# Mutational analysis of a minibinder against a GP-PDE domain-containing protein

The target was a GP-PDE domain-containing protein from *Pseudoleptotrichia goodfellowii*.

Target sequence: MIEVDVIKSTDGIYYAFHYGNEKRLLDRDKNIKEMPSEEIEEKEYINSIGERTGYKVERLDSILKYFEGKDVLINIDRAWEYFEELLTFFDKYNVKKQLVIKSSPKKEFLDIFEKHNVKYMYMLIVKDKKEIETALEYNNVNIVGFEIIAKDEKDDFFDDGFIKEI

Starting minibinder sequence: EPNLFPVKNISESFEFEGKKKFRGKDVDVYINVFKDDEGELRIVILFLDEEKAEFFEKAKNLKL

Structure prediction before any mutation:
Amino acid sequence: MIEVDVIKSTDGIYYAFHYGNEKRLLDRDKNIKEMPSEEIEEKEYINSIGERTGYKVERLDSILKYFEGKDVLINIDRAWEYFEELLTFFDKYNVKKQLVIKSSPKKEFLDIFEKHNVKYMYMLIVKDKKEIETALEYNNVNIVGFEIIAKDEKDDFFDDGFIKEI
Amino acid sequence: EPNLFPVKNISESFEFEGKKKFRGKDVDVYINVFKDDEGELRIVILFLDEEKAEFFEKAKNLKL
């Protein structure tokens, strides 16, 4: 499974980039959210010693076209602010069996997934068991798993025999 | 071919895809265990089995 962090340009183009890493990865003080697509597409990634790599920030549509129909899961991260528009965007590609979209299980997000016709795989980002219980009350959301954030191996999540079986 | 560098900023410490027994039943799973940028432990569990709806119903009753 590969992970793709989503960000949207000022002119509405989706890119694979982790918000807040612009200085470390692009040597840029400006957030990608504040750039038009023309500006983003001029940038090159830098390596750990500050050298230009020749690699650029990739458009989300290019990534989807490349992996469409391949035997790979695509984990969509940091996309929750775009969910209402983004699910319709995904409908343009044959990726229903490949996308695993994640967020904390807020009502606003669960309602969007419940309303959307295509039932993309949804993964819960959770810190406690109660968040899982609340989300599982939704019957028409394709919940396929979770990402548990634990302090360490002694976290309360591991007191449940179910999680310990994992 | 799209450039995915750097698509993932998190070190992977464990990754598994295959069958695991849950309550005597084999379930297709994906598991990834890693530390995030803040040093917290993250555990990703995906249930890839067609019977996941039944499994989640049982999990509701057991309070995951």

All structures and outcomes were computed predictions, and none was measured in an experiment.

## 1. I45V

Binder Ile45, in the third strand, formed a backbone hydrogen bond with target Phe146 and lay against target Phe146 and Ile166. For predicted binding, I45V was neutral, and the starting design remained the incumbent, or best design so far. Valine kept these contacts, suggesting that the extra methyl group was dispensable.

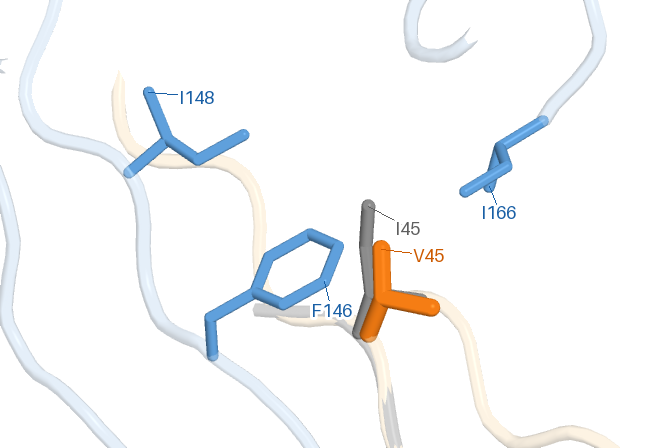
I45V beside target Phe146, Ile148 and Ile166, with the old side chain gray, the new one orange and target residues blue. Throughout, dashed lines are the polar contacts of just the one model drawn; a bond that most other predictions lack is treated as absent in the text.

## 2. I10H

The binder's loop residue Ile10 only grazed target Glu3. Computed against the incumbent, I10H was positive for binding and was carried forward. Histidine made no persistent target contact, so the contacts did not explain the gain.

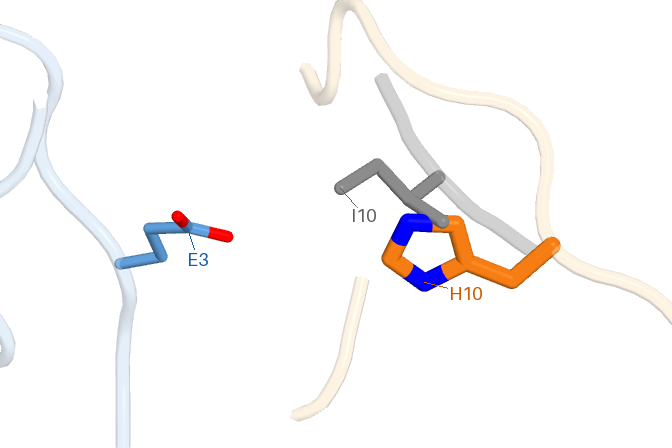
I10H near target Glu3.

## 3. L62F

Leu62, in the binder's C-terminal loop, had no regular partner on the target. L62F did not move predicted binding and was set aside. Phenylalanine reached several target residues, including Ile132, Phe146 and Phe157, but these added contacts brought no evident benefit.

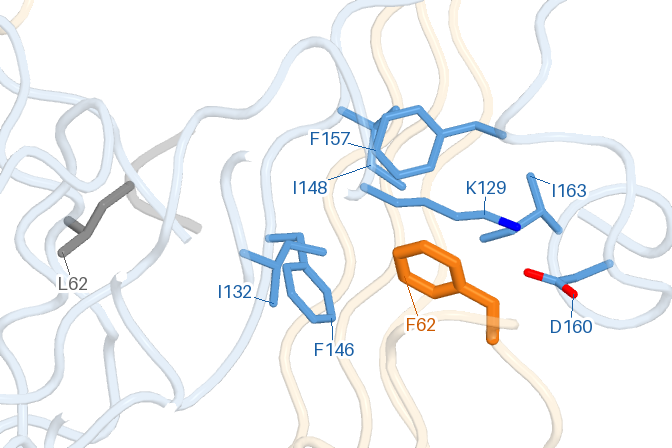
L62F near target Ile132, Phe146 and Phe157, with the old binder superimposed on the new pose.

## 4. I31K

Ile31, in the binder's second strand, rested against target Ile166. With I31K, the complex was predicted to form far more readily, and this candidate became the incumbent. Lysine made a salt bridge with target Asp156, and the binder shifted its pose. The gain may have come from placing a positive charge beside an acidic loop, from the repositioning, or from both.

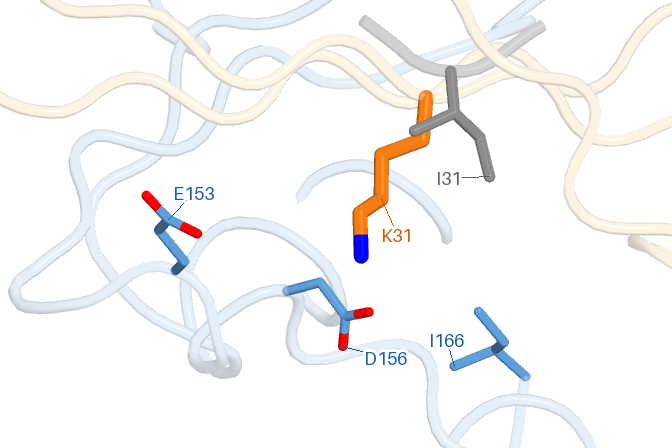
I31K with target Glu153, Asp156 and Ile166.

## 5. L4Q+H10Y+L46E

In the incumbent, loop residue Leu4 touched target Tyr66 and Phe67, His10 now hydrogen-bonded to target Met1 and Glu3, and strand residue Leu46 met target Met1. For modelled binding, the combination was strongly detrimental and was rejected.

Binder Gln4 moved to target Tyr55, Tyr10 kept target Met1 but lost Glu3, and binder Glu46 lay against target Met1 and Met123. Lost hydrophobic packing and a charge placed among methionines were plausible causes, although no mutation was isolated.

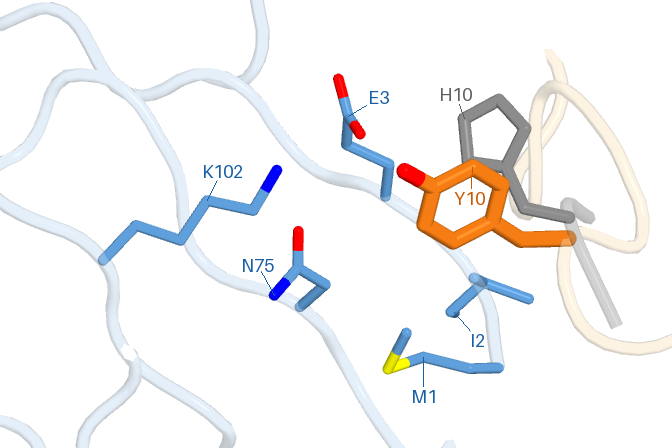
H10Y near target Met1, Ile2 and Glu3.

## 6. P2E+S11T+L64E

In the binder's loops, Pro2 sat against target Glu58, Ser62, Ile63 and Tyr66, while Ser11 hydrogen-bonded to target Met1 and Leu64 touched target Phe67. Relative to the incumbent, the computed outcome was strongly negative, and the candidate was discarded. Threonine kept the hydrogen bond, but neither glutamate held the target, and binder Asn3 lost its hydrogen bonds. Charged side chains probably suited these largely nonpolar sites poorly.

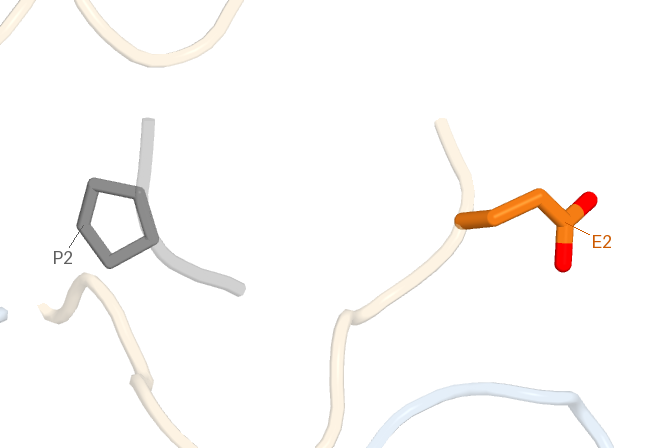
P2E, with the old binder superimposed on the new pose and no target residue near enough to draw.

## 7. P2L+F5V+K20V

Binder Pro2 lay against the target helix bearing Ile63 and Tyr66, and binder Phe5 touched target Leu25 and Tyr45. Lys20, in the binder's first strand, paired with target Asp160 and touched target Ile163. The combination impaired predicted binding and was not kept. Leucine preserved proline's contacts, whereas binder Val5 lost its partners and Val20 lost the salt bridge. Either loss could have mattered.

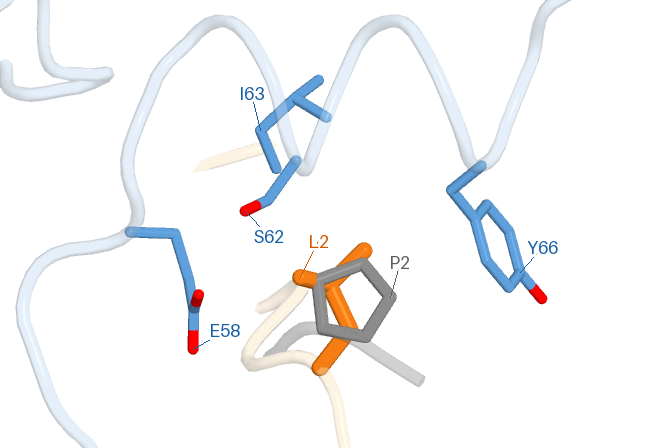
P2L with target Glu58, Ser62, Ile63 and Tyr66.

## 8. V7E+E40N+K52E

The binder's loop residue Val7 nestled among target Ile2, Val4, Ile63 and Phe67. Its strand residue Glu40 touched target Ile149, and its helical Lys52 met target Leu73, Lys97 and Met121. With these mutations, the complex was expected to form less readily, so the incumbent stood.

Binder Glu7 left the hydrophobic cluster, Asn40 retained target Ile149, and Glu52 kept target Met121 while hydrogen-bonding to target Asn142. The cost of burying a charge at position 7 offered one likely explanation.

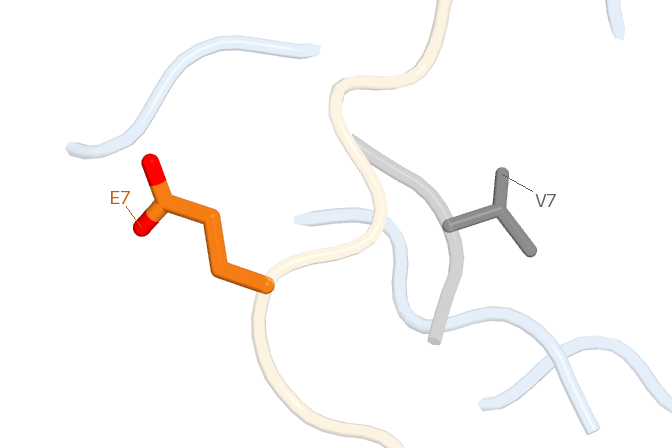
V7E, with the old binder overlaid on the new pose and no target residue within drawing range.

## 9. F5L+F55M+F56L

Binder Phe5 contacted target Leu25 and Tyr45. In the binder's helix, Phe55 covered target Asp71, Val72 and Leu73, and Phe56 touched target Met1. As far as predicted binding went, the combination was beneficial, and all three mutations entered the incumbent.

Binder Leu5 met target Tyr45 and Tyr55, Met55 added target Gln98, and Leu56 retained target Met1. Less bulky hydrophobic side chains may have fitted more easily, but their individual contributions were unresolved.

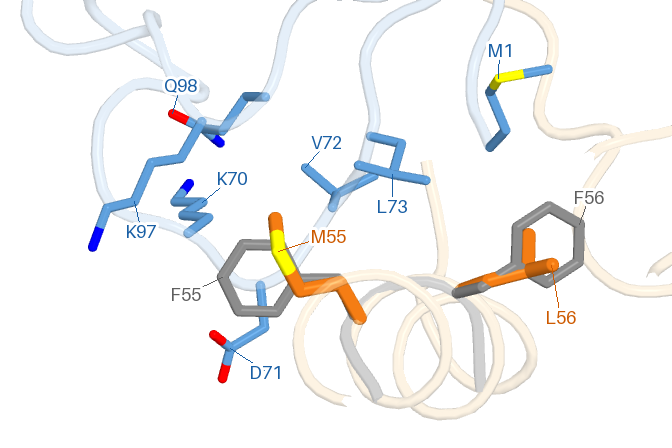
F55M+F56L with target Met1, Asp71, Val72, Leu73 and Gln98.

## 10. P6R+K20V+R42E

The binder's loop residue Pro6 touched target Ala16, while its strand residues Lys20 and Arg42 formed salt bridges with target Asp160 and Glu147, respectively. Computed binding was flat against the incumbent, which was retained.

Both bridges disappeared, and binder Arg6 and Glu42 approached like charges on target Arg24 and Glu147. New packing of the arginine against target Leu25 and Tyr45 may have compensated, or the bridges may have contributed little.

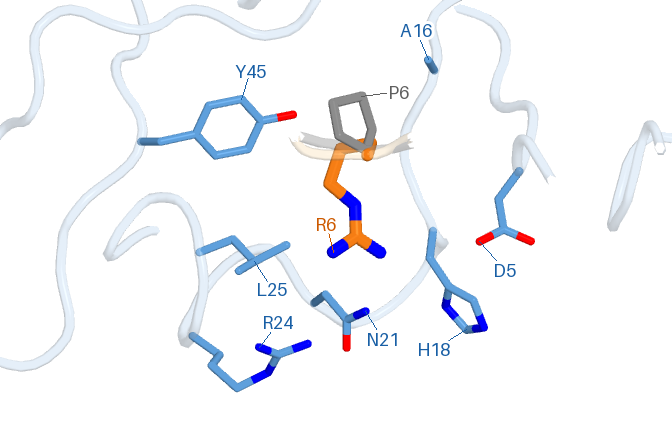
P6R near target Ala16, Arg24, Leu25 and Tyr45.

## 11. K8E

Lys8, in the binder's N-terminal loop, shared a backbone hydrogen bond with target Glu3. K8E was instructive because it reversed a charge without moving predicted binding; it was not adopted. The bond persisted, consistent with a contact that depended little on the side chain.

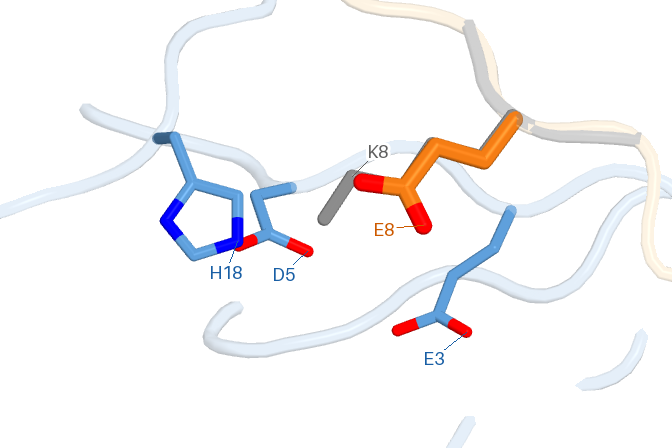
K8E with target Glu3, Asp5 and His18.

## 12. E40D

Binder Glu40 lay against target Ile149. After E40D, the complex was predicted to form about as readily, leaving the incumbent unchanged. The shorter aspartate only brushed target Ile149, Ala150 and Lys151, suggesting that close packing here was unnecessary. Binder Lys31 also lost its salt bridge, so that bridge alone probably did not explain the earlier gain.

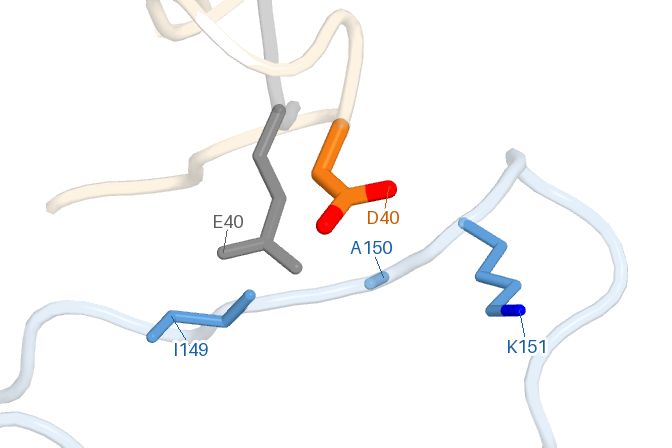
E40D with target Ile149, Ala150 and Lys151.

## 13. P2L

Binder Pro2 contacted target Glu58, Ser62, Ile63 and Tyr66. In terms of modelled binding, P2L alone was neutral and was not carried forward. Leucine reached the same residues, suggesting that either nonpolar side chain sufficed. Since K20V had also appeared in a neutral candidate, F5V became the likeliest, though unproven, cause of the decline in candidate 7.

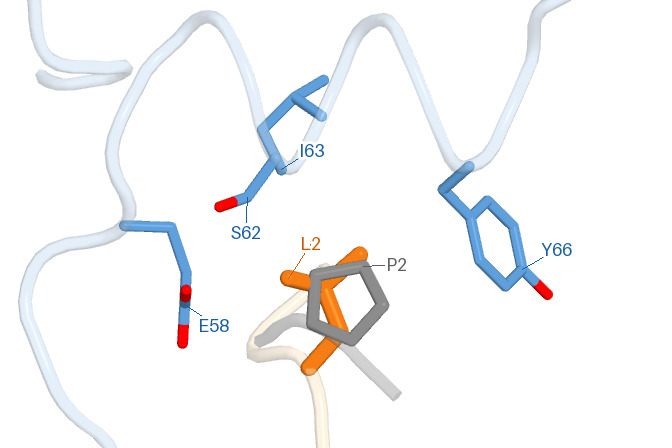
P2L beside target Glu58, Ser62, Ile63 and Tyr66.

## 14. M55Q

Met55, in the binder's helix, touched target Asp71, Val72, Leu73 and Gln98. The computed comparison of M55Q with the incumbent was flat, and methionine stayed. Glutamine retained target Asp71 and Leu73, and this partly polar surface apparently accepted a polar side chain of similar length.

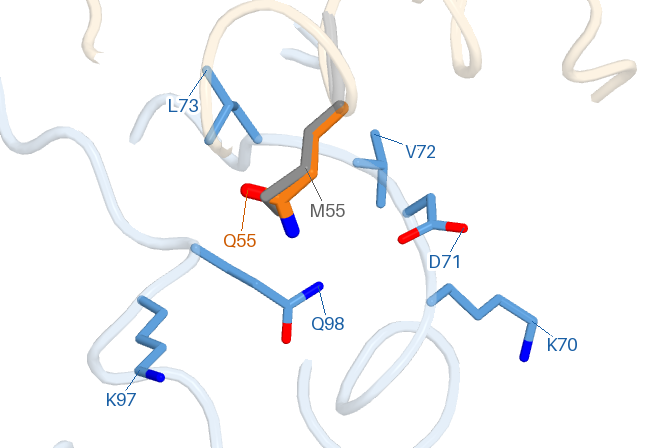
M55Q with target Asp71, Val72, Leu73 and Gln98.

## 15. V7N

Binder Val7 occupied the cluster of target Ile2, Val4, Ile63 and Phe67. V7N merited attention because it impaired predicted binding on its own, and it was rejected. Asparagine, although uncharged and similar in size, found no lasting contact. Together with the behavior of glutamate in candidate 8, this implied a need for a hydrophobic side chain.

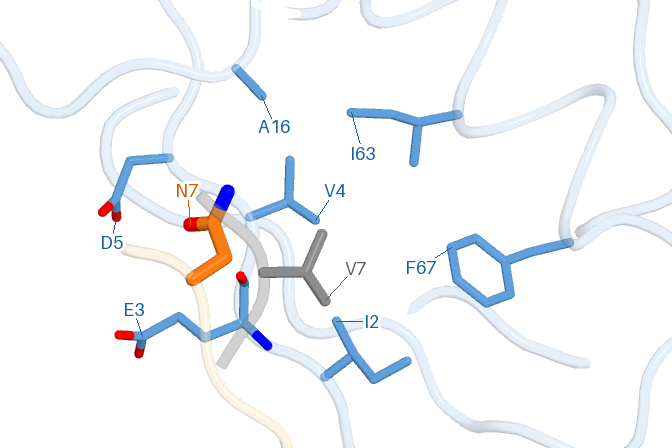
V7N with target Ile2, Val4, Ile63 and Phe67.

## 16. L41M

Leu41, in the binder's third strand, formed a backbone hydrogen bond with target Ala150 and also touched target Asp152 and Glu153. With L41M, the complex was expected to form about as readily, and the incumbent stood. Methionine kept these contacts and added target Phe158, suggesting that extra reach offered little here.

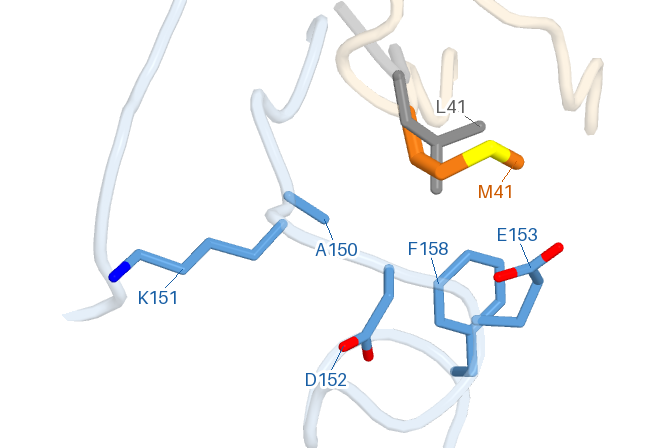
L41M with target Ala150, Asp152, Glu153 and Phe158.

## 17. L41F+F47I+L64F

Binder Leu41 and Phe47 paired through their backbones with target Ala150 and Val144, respectively. The phenylalanine also met target Phe146 and Phe158, while binder Leu64 touched target Phe67. For predicted binding, the combination was neutral and was set aside.

Both backbone bonds survived, binder Ile47 exchanged target Phe158 for Ile163, and binder Phe64 added target Ile2. Preserved strand pairing and hydrophobic character probably explained the tolerance.

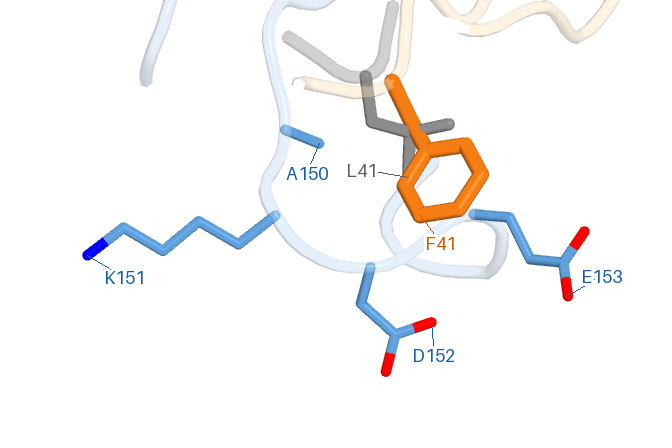
L41F with target Ala150, Lys151, Asp152 and Glu153.

## 18. V33A

Val33, in the binder's second strand, touched target Glu153. Computed binding for V33A was level with the incumbent, which was kept. Alanine maintained the contact, so valine's additional bulk appeared unnecessary.

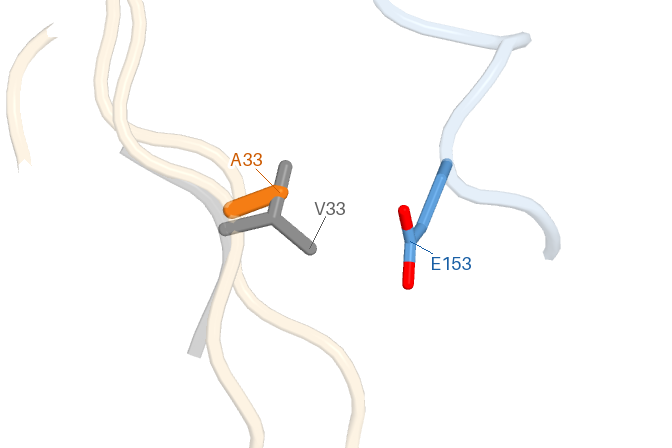
V33A beside target Glu153.

## 19. L5W+E40Y+L48A

Binder Leu5 contacted target Tyr45 and Tyr55, while the binder's strand residues Glu40 and Leu48 touched target Ile149 and Leu73, respectively. The combination left predicted binding essentially unmoved and was not adopted. Binder Trp5 kept target Tyr45, Tyr40 added target Lys151, and Ala48 lost contact. The effects may have been small or may have cancelled.

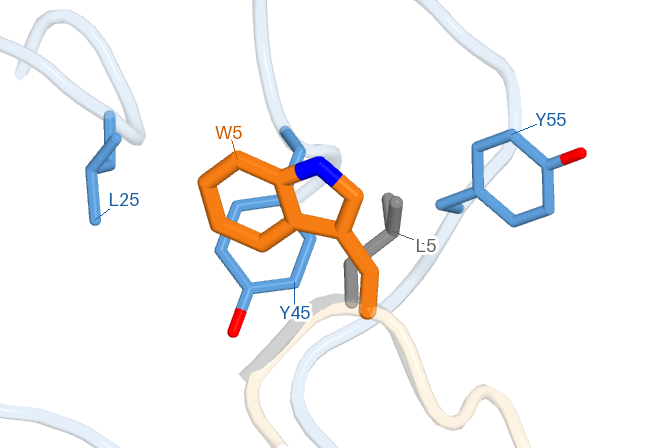
L5W with target Leu25, Tyr45 and Tyr55.

## The final design and the target's preferences

The best design was candidate 9, which carried F5L+I10H+I31K+F55M+F56L. It was predicted to bind far better than the starting design, and its interface was modelled with confidence.

Final sequence: EPNLLPVKNHSESFEFEGKKKFRGKDVDVYKNVFKDDEGELRIVILFLDEEKAEMLEKAKNLKL

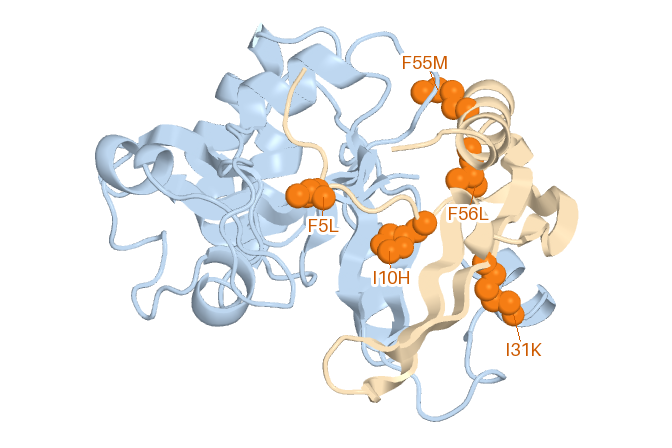
The final complex, with the target pale blue, the binder pale orange and side chains that differ from the start as orange spheres.

The predictions favored a binder whose third strand paired, through the backbones of residues 41, 43, 45 and 47, with target Ala150, Ile148, Phe146 and Val144. The hydrophobic replacements tried at these positions were tolerated. Nearby, lysine was strongly preferred to isoleucine at binder position 31, facing the target's acidic loop. Histidine was preferred to isoleucine at binder position 10, for reasons that remained unclear.

The binder's N-terminal loop did best with nonpolar side chains: valine at position 7 in the cluster around target Ile63 and Phe67, proline or leucine at position 2, and probably a hydrophobic residue larger than valine at position 5. In its helix, methionine at 55 and leucine at 56 were favored jointly with leucine at 5, although glutamine also served at 55.

The predictions argued against polar residues at binder position 7 and, on the weaker evidence of combined mutations, against glutamine at 4 or glutamate at 2, 46 and 64. Enlarging side chains to touch more of the target did not by itself improve predicted binding.